Edits to a nanobody designed against anti-sigma F factor antagonist

Target, anti-sigma F factor antagonist from Eubacteriales: MELDLEIRQDTLIVRPQGELDLGVADLLRHTLEDYLNRYNVRHLVLNLSRVTFIDSSCLGVILGRYKRLAREGGKVSLVGLQPHVHRICELSGLFQVMGEYSTEEEAIARAG

Starting nanobody, numbered sequentially along the chain: QVQLQESGGGLVQPGGSLRLSCAASGSTSGILLMGWYRQAPGKQRELVAAINLIGNTGYADSVKGRFTISRDNAKNTVYLQMNSLKPEDTAVYYCTALSYDDDEPYWGQGTQVTVSS

In silico complex, binder last:
């Protein structure tokens, strides 16, 4: 898994690549927690356009970060979901609490 | 603390059927999604089917029309009915559960399904 992260004021943009599975769930969770602890993040933008697979381990990581941010009025946005990943996110109920967008720019503009 | 107990795997001829069961026990009130993944030798684990709290389902394209996932909410048990089985369905099948109450999903131990003449 390659992971690119960018801070823009109170927005954390995260761009994982490859497969988000049990083998990387701890790394993903710890990395996101470290950034949330270090910066005053109000908006987490997950660009999943290069993610080809996601399992329940990493869905749990995403949901956990939503729960943390939502406690303080923050939000999570999902970007560029491939069809298979989109379906599992939909089934898990993520779209009831997270916005879905085609691009990072849309997510940042429309979540404001 | 959720435990997942899988059953129903085995050896079956092409065109045959099997039904897998996965019973969840322990602290099950927070389970949002249950499903089945499979892993064939030398391949990556792939989603087969999933079902949420209200009964909405999703399937991998390779199994649509042949496999059906269902849920008994009173027993916290999901079933995978596998019909018209093909040799390429041969894999270890893993039950999984995503819980709102926990940061990590639960996985079963896996059950072998072998489709061979």
């Amino acid at each position: 898994m390659e992971l690119d992260l960018e801070i823009r004021q109170d927005t954390l943009i995260v761009r994982p690549q490859g497969e988000l599975d049990l083998g990387v769930a701890d790394l993903l969770r710890h990395t996101l927690e470290d950034y949330l602890n270090r910066y005053n993040v109000r908006h987490l933008v997950l660009n999943l356009s290069r993610v080809t697979f996601i399992d329940s381990s990493c869905l749990g990581v995403i949901l956990g970060r939503y729960k943390r941010l939502a406690r303080e009025g923050g939000k999570v946005s999902l970007v560029g979901l491939q069809p298979h990943v989109h379906r599992i996110c939909e089934l898990s109920g993520l779209f009831q609490v997270m916005g879905e967008y085609s691009t990072e720019e849309e997510a940042i503009a429309r979540a404001g | 603390q959720v435990q997942l107990q899988e059953s129903g795997g085995g050896l079956v001829q092409p065109g045959g059927s099997l039904r897998l069961s996965c019973a969840a026990s322990g602290s099950t009130s927070g389970i949002l999604l249950m499903g089945w993944y499979r892993q064939a030798p030398g391949k990556q684990r792939e989603l087969v089917a999933a079902i949420n709290l209200i009964g909405n389902t999703g399937y991998a394209d390779s199994v649509k029309g042949r496999f059906t996932i269902s849920r008994d909410n009173a027993k916290n048990t999901v079933y995978l009915q596998m019909n018209s089985l093909k040799p390429e369905d041969t894999a270890v099948y893993y039950c999984t559960a995503l819980s709102y109450d926990d940061d990590e999903p639960y996985w079963g131990q896996g059950t072998q399904v072998t489709v061979s003449s």

All structures and binding outcomes described here were predicted by computation, and none was measured.

Mutant 1. L33R/D103L was made from the starting design, the initial baseline. In CDR1, L33 had rested against target I88, L91 and S92, while D103 in CDR3 had only skimmed target S57, G60, V61, G64 and R65. Predicted binding was reduced, and the edits were discarded. The mutant could not be placed reliably on the target, possibly because arginine brought a charge into a largely nonpolar patch.

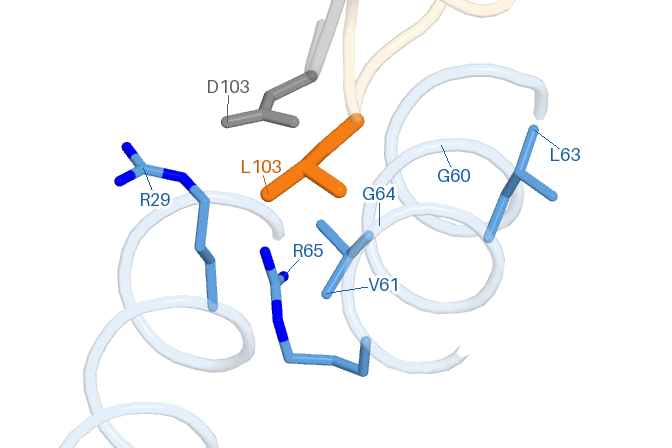
D103L overlaid on the baseline pose near target R29, V61 and R65, with the old side chain gray, the new one orange and target residues blue. These views use one predicted model apiece and draw its polar contacts as dashes; some don't hold up in repeat predictions, and the text doesn't count them.

Mutant 2. L32W/L33A/Y100T/E104R altered CDR1 and CDR3. L32 had grazed target L63 and S92, and L33 had contacted target I88, L91 and S92. Y100 had lain against target L63 and K67, its backbone hydrogen-bonded to K67, and E104 had formed a salt bridge with target R29. The combination was predicted to be deleterious and was dropped. No dependable pose emerged; shrinking residues 33 and 100 probably gave up nonpolar contact, and R104 may have repelled target R29.

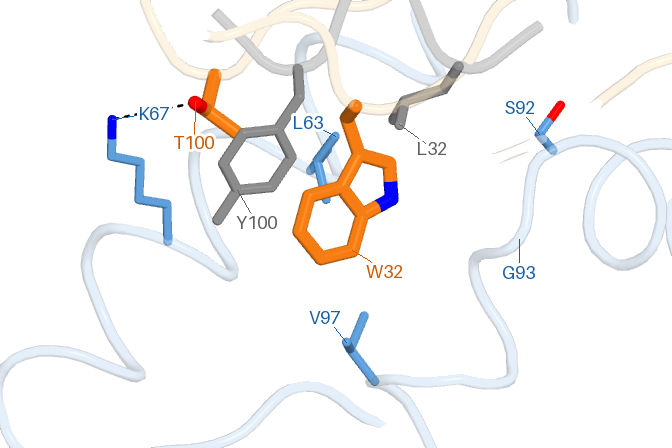
Y100T and L32W, with target L63, K67, S92 and V97.

Mutant 3. N52Y/D101E replaced a CDR2 asparagine that had hydrogen-bonded to the backbone of target L91 and a CDR3 aspartate at the fringe of target K67. The pair was predicted to impair binding and was not kept. Its placement was uncertain. D101E was conservative, so the likelier cause was exchanging a compact amide for a ring unable to reach the same backbone partner.

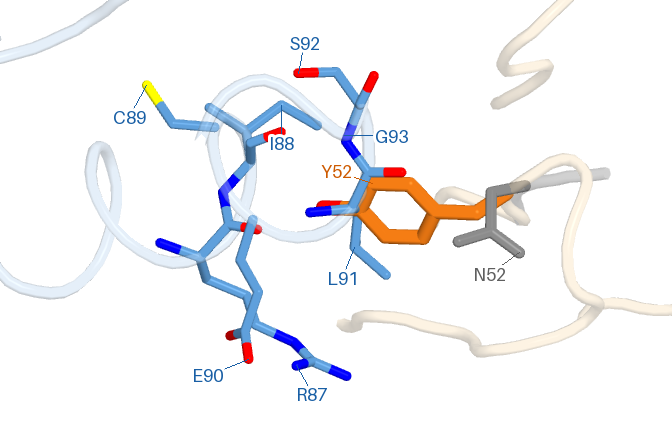
N52Y overlaid on the baseline pose, with target R87 through G93.

Mutant 4. L32I/L33F/L98Y/P105N changed four nonpolar residues. L32 had lightly touched target L63 and S92, and L33 had met target I88, L91 and S92. In CDR3, L98 had leaned on target L59, and P105 on target S56 and S57. Predicted binding was reduced, so the baseline stood. No trustworthy complex was obtained, perhaps because rings at 33 and 98 fitted poorly where leucines had lain against the target helices.

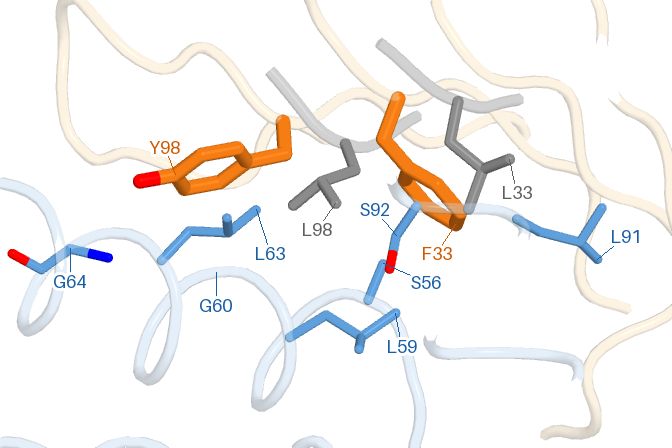
L33F and L98Y, with target L59, L63, L91 and S92.

Mutant 5. T57S/Y100W/E104P edited CDR2 and CDR3. T57 had brushed target L91, and Y100 had contacted target L63 and K67. E104 had paired with target R29 but also lay near the like-charged target D26. Predicted binding was improved, and this mutant became the baseline. W100 preserved the tyrosine's contacts, including the backbone hydrogen bond, and additionally reached target Y66. The backbone of binder S57 bonded to target R87, while P104 only grazed target R29. The broader indole and relief of repulsion from target D26 may together have outweighed the lost salt bridge.

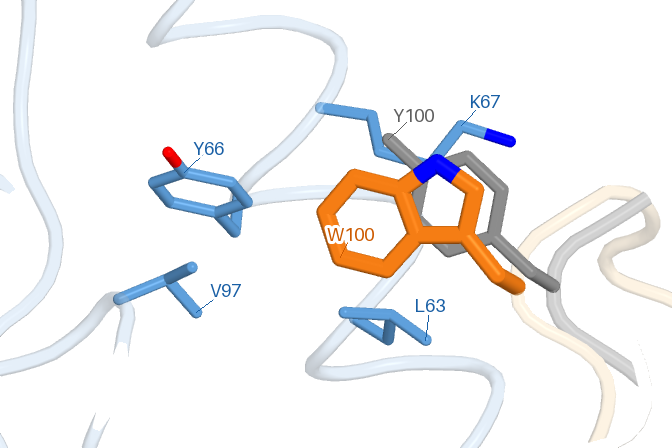
Y100W, with target L63, Y66, K67 and V97.

Mutant 6. L33F/N56Q/T96E replaced the leucine facing target I88, L91 and S92, a CDR2 asparagine in slight contact with target L91, and a CDR3 threonine that had nestled against target S56 and hydrogen-bonded to it. These edits were predicted to be strongly deleterious and were set aside. The model found no convincing pose. A long, charged glutamate may have been unable to reproduce the threonine's close fit, and F33 added bulk.

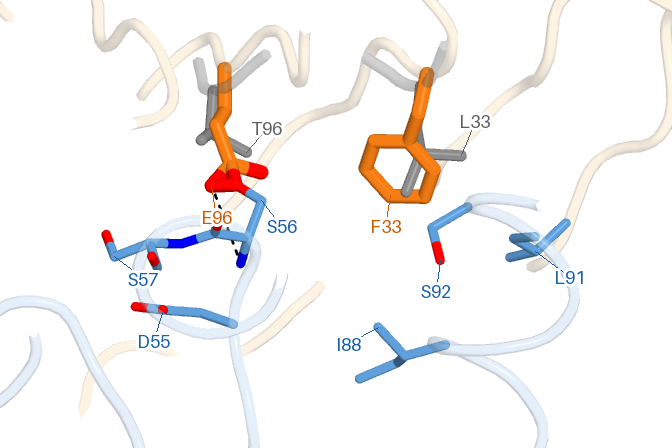
L33F and T96E, with target D55, S56, I88, L91 and S92.

Mutant 7. I54K/N56D/G58L/P105L fell mostly in CDR2. I54 had made no lasting target contact, N56 had brushed target L91, and G58 had skimmed target R87 and L91. In CDR3, P105 had rested on target S57. The set was predicted to be beneficial and was carried forward. D56 settled against target L91, L58 lightly touched target R87 and I88, and L105 covered both target S56 and S57; K54 remained out of contact. Elsewhere, binder Y37 bonded to the target S56 backbone, R45 met target L22 and L98 reached target L63, while the L33, Y37 and Q44 contacts with target S92, F53 and E19, respectively, were lost. The gain may have reflected this general reseating.

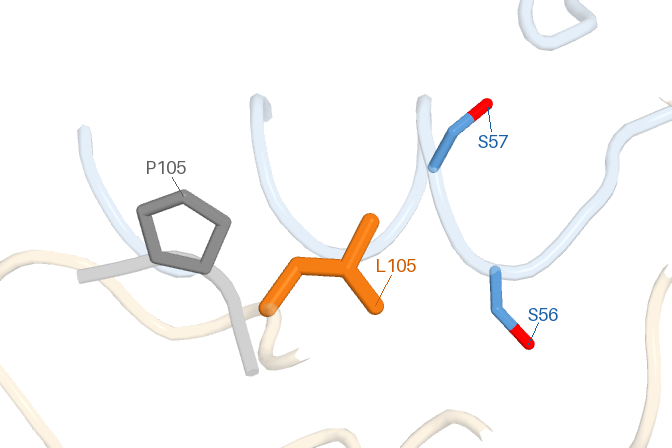
P105L, with target S56 and S57 and the previous binder overlaid on the mutant's pose.

Mutant 8. L33F/N52F/S57A/D102Y involved all three CDRs. L33 had been in light contact with target S56, L91 and S92. N52 and the backbone of binder S57 had hydrogen-bonded to target L91 and R87, respectively, and D102 had formed salt bridges with target K67 and R71. Predicted binding was greatly reduced, and the mutant was rejected. F33 lay against target S56 and L59, and F52 against target L91 and S92, but A57 disengaged and Y102 only grazed target K67. Binder Y37 also lost target D55 and S56. The added ring contacts and a new salt bridge from D103 to target R65 apparently did not replace the lost polar interactions.

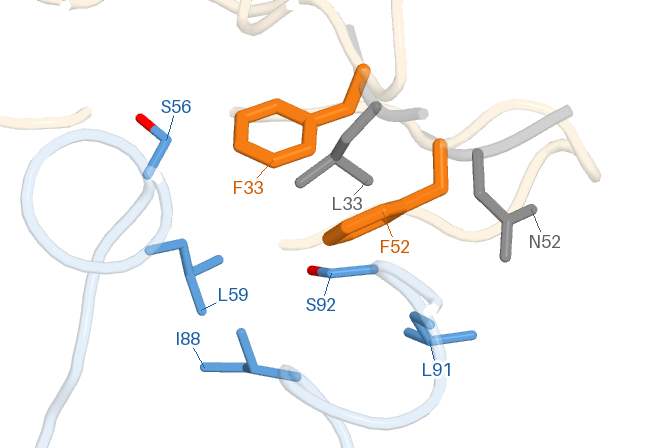
L33F and N52F, with target S56, L59, L91 and S92.

Mutant 9. L33I/N52S/D102R changed the leucine skirting target S56, L91 and S92, the asparagine bonded to the target L91 backbone, and the aspartate paired with target K67 and R71. The edits were predicted to impair binding severely and were not retained. The binder's position was unresolved. Serine may have been too short to make the hydrogen bond, and R102 would have faced like charges.

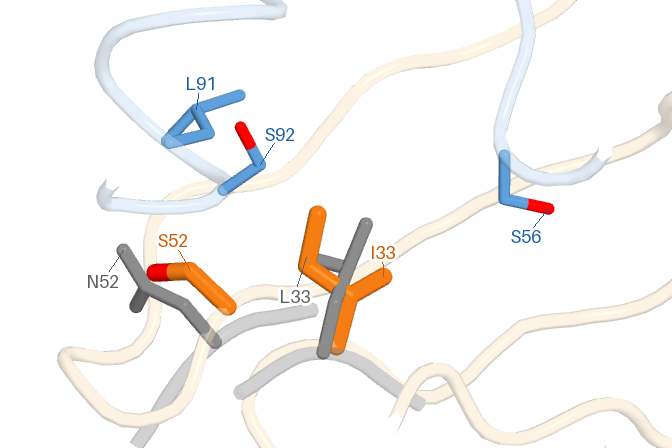
L33I and N52S, with target S56, L91 and S92.

Mutant 10. In L32P/S57T/L58K/D102F, the original L32 had brushed target L63, L91 and S92, and L58 had brushed target R87 and I88. Binder S57 had bonded through its backbone to target R87, and D102 had paired with target K67 and R71. A large reduction in binding was predicted, leaving the baseline in place. No reliable arrangement was found. Proline may have distorted CDR1, and K58 would have put a positive charge beside target R87.

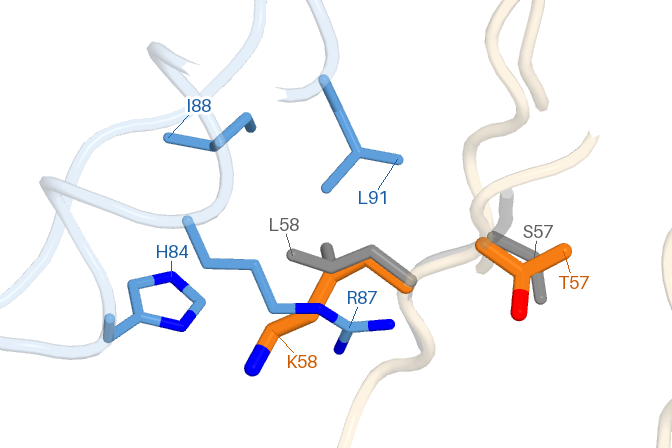
L58K and S57T overlaid on the baseline pose, with target H84, R87, I88 and L91.

Mutant 11. L32D/L58Q/L98Y substituted three leucines. L32 had lain at the margin of target L63, L91 and S92, L58 at that of target R87 and I88, and L98 firmly against target L59 and L63. The mutant was predicted to be highly deleterious and was abandoned. It could not be docked with confidence, plausibly because polar groups suited this leucine-rich surface poorly.

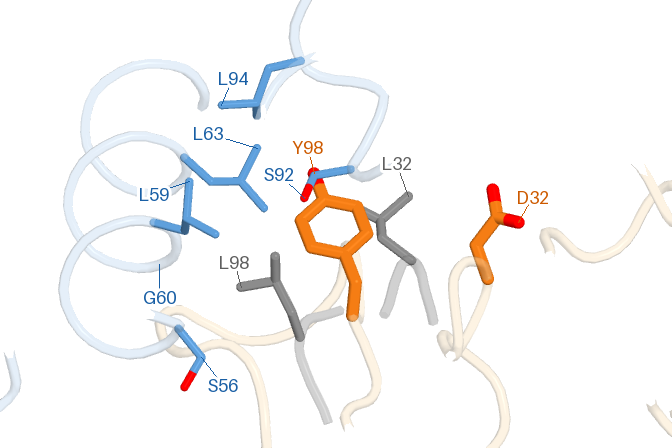
L98Y and L32D, with target L59, L63, S92 and L94.

Mutant 12. L33A/D56N/L98F altered residues that had touched target S56, L91 and S92 lightly (L33), target L91 closely (D56), and target L59 and L63 closely (L98). Predicted binding was sharply reduced, and the baseline was retained. The pose was again indeterminate. Phenylalanine lacks the hydroxyl of the tyrosine tried earlier at 98, suggesting that ring shape could itself be a problem, although accompanying edits clouded every comparison.

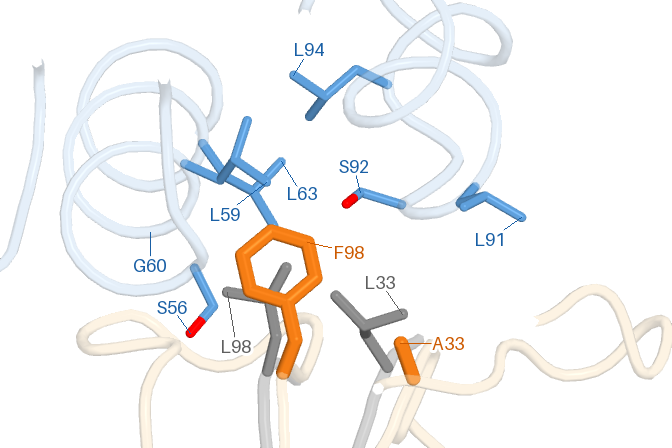
L98F and L33A, with target L59, L63, L91 and S92.

Mutant 13. L32F/D56H/S99N/D101T mainly affected peripheral residues. L32 had grazed target L63, L91 and S92, while S99 and D101 in CDR3 had grazed target L63 and K67, respectively. D56 had sat against target L91. The combination was predicted to impair binding markedly and was discarded. F32 pressed on target L63 and S92, H56 loosened from target L91, and N99 and T101 stayed marginal. Binder L98 lost target L63, and W100 lost its backbone bond to target K67, so the new ring may have displaced CDR3.

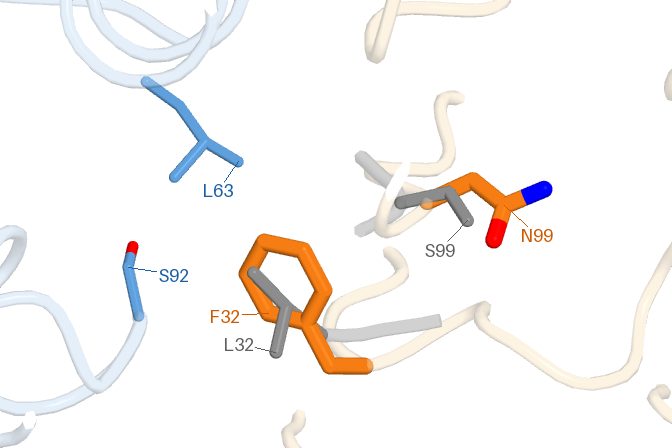
L32F and S99N, with target L63 and S92.

Mutant 14. L32M/N52L/D56N changed three neighbours of target L91: L32 had touched it lightly, N52 had hydrogen-bonded to its backbone, and D56 had rested on it. The edits were predicted to be strongly deleterious, and none was kept. No credible pose resulted. Leucine resembles asparagine in size, but its side chain cannot form hydrogen bonds, which probably contributed.

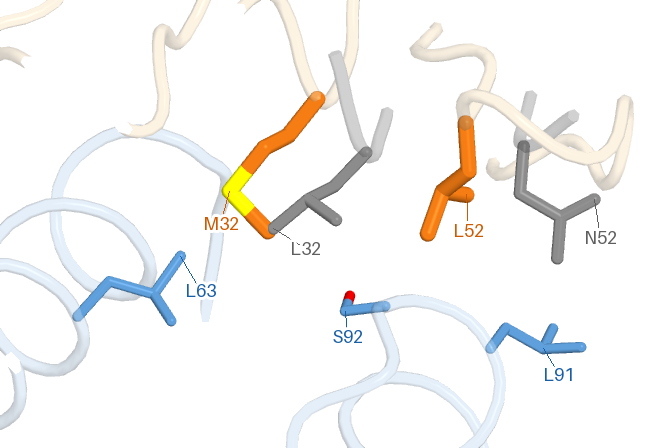
L32M and N52L, with target L63, L91 and S92.

Mutant 15. M34T/S99T replaced a CDR1 methionine with no persistent target contact and a CDR3 serine that had skimmed target L63. The pair was predicted to improve binding and became the baseline. Neither threonine made a new contact, but binder L33 closed onto target I88 and S92, while W100 lost target Y66. Any benefit was probably indirect, perhaps from β-branched residues steadying the loops.

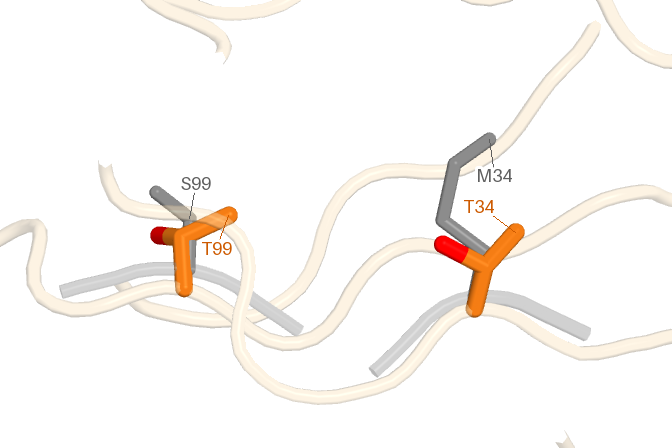
S99T and M34T, with no target residue near enough to be drawn.

Mutant 16. L33P/L58F edited two leucines that had both contacted target I88, with L33 also covering target L91 and S92. Predicted binding was greatly reduced, and both edits were dropped. The complex was not modelled reliably. Proline would have constrained the CDR1 backbone and shortened a well-placed side chain, and F58 may have crowded the target helix.

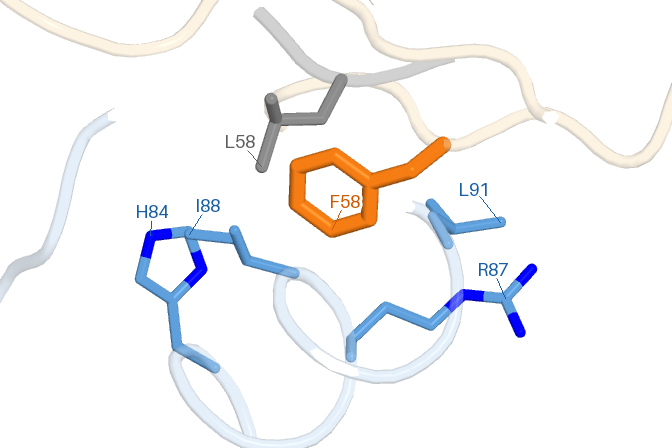
L58F, with target H84, R87, I88 and L91.

Mutant 17. G30S/L53K/D102Y changed G30 in CDR1 and L53 in CDR2, neither in sustained contact with the target, along with D102, which had formed a salt bridge with target K67. Predicted binding was improved, and all three edits entered the baseline. None of the new residues engaged the target steadily. Binder Y37 left target S56 for target L22 and a hydrogen bond to target D55, W100 regained target Y66, and P104 lost target G60 and L63. These shifts did not clearly explain the gain, but the salt bridge appeared dispensable, and D102Y alone was unlikely to account for mutant 8.

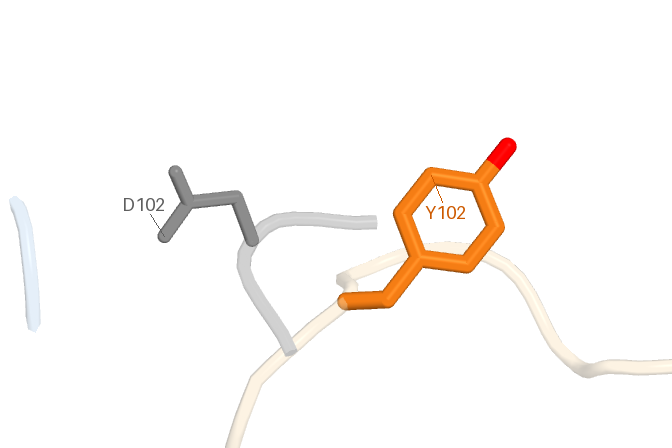
D102Y, with the previous binder overlaid on the mutant's pose and no target residue near enough to be drawn.

Mutant 18. L33Y/L98G replaced the leucine lying against target L91 and S92 and the one lying against target L59. The pair was predicted to impair binding heavily and was rejected. No well-defined pose was obtained. Glycine would have left target L59 uncovered, while tyrosine may have been too large for position 33.

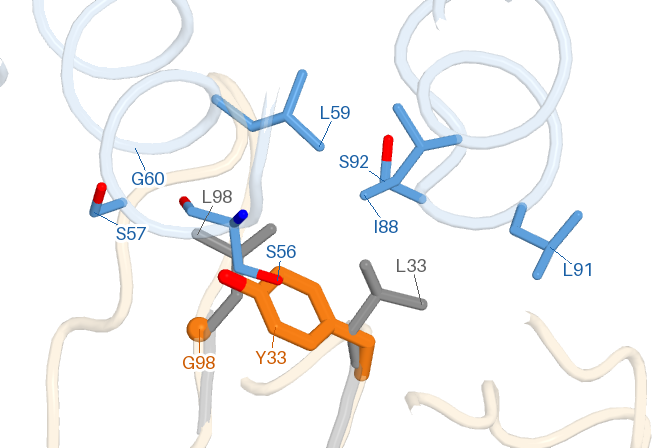
L33Y and L98G overlaid on the baseline pose, with target L59, I88, L91 and S92.

Mutant 19. N52Y/D56I/S57Y/T99Y centred on CDR2. N52 had bonded to the target L91 backbone, D56 had contacted the same residue, and the backbone of binder S57 had bonded to target R87. T99 had brushed target L63. The set was predicted to be highly deleterious and was not adopted. Y52 lay against target L91 and S92 without the hydrogen bond, I56 stayed on target L91, and Y57 and Y99 made no lasting contact. Binder L98 gained target G60, but L33 lost target L91 and S92, suggesting that Y52 had taken its place.

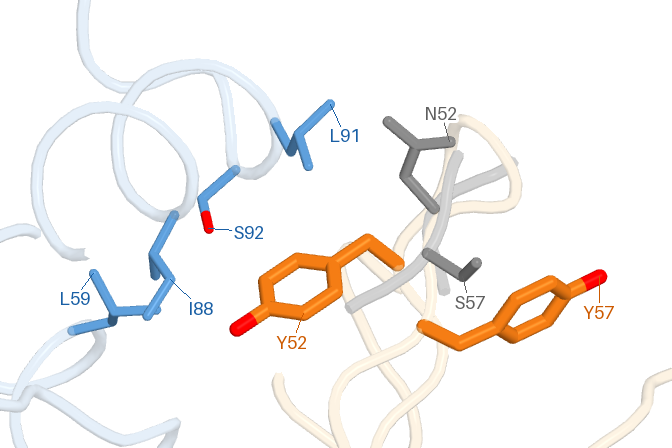
N52Y and S57Y, with target L59, I88, L91 and S92.

The best design was mutant 17, which carried G30S/M34T/L53K/I54K/N56D/T57S/G58L/S99T/Y100W/D102Y/E104P/P105L. Its predicted binding was greatly improved over the start, and its interface was modelled with confidence.

Final nanobody: QVQLQESGGGLVQPGGSLRLSCAASGSTSSILLTGWYRQAPGKQRELVAAINKKGDSLYADSVKGRFTISRDNAKNTVYLQMNSLKPEDTAVYYCTALTWDYDPLYWGQGTQVTVSS

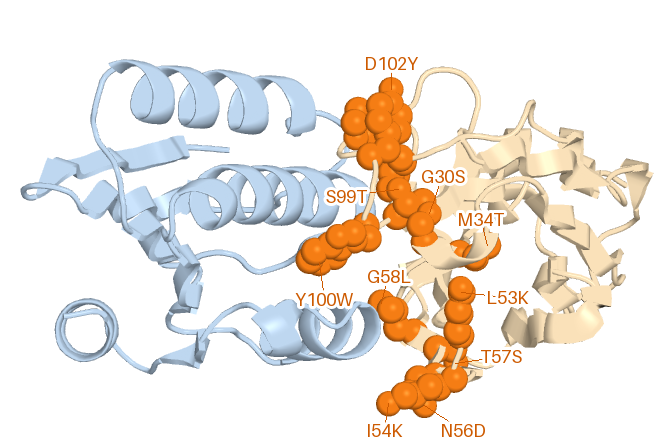
The final complex, with the target pale blue, the binder pale orange and side chains that differ from the start as orange spheres.

Overall, the predictions favored aliphatic side chains against the target's helices: binder L33 on target L91 and S92, L58 on target I88 and L91, L98 on target L59, and L105 on target S56 and S57. A large aromatic suited position 100, where tryptophan spanned target L63, Y66 and V97 and bonded through its backbone to target K67. In CDR2, they favored small polar residues, with N52 bonded to the target L91 backbone, D56 against that residue, and the backbone of binder S57 bonded to target R87. Acidic D103 paired with target R29 and R65. Framework residues Y37, R45, L47 and W107 covered the target loop residues L22, F53 and D55, with Y37 also hydrogen-bonding to target D55 and the target S57 backbone.

The predictions disfavored every mutant that replaced binder L32, L33, N52 or L98, including those in which new aromatic rings added contacts, and every mutant that replaced L58 once it was installed. The salt bridges at 102 and 104, by contrast, could be given up. No edit was tested alone, so these preferences remained inferences from combinations.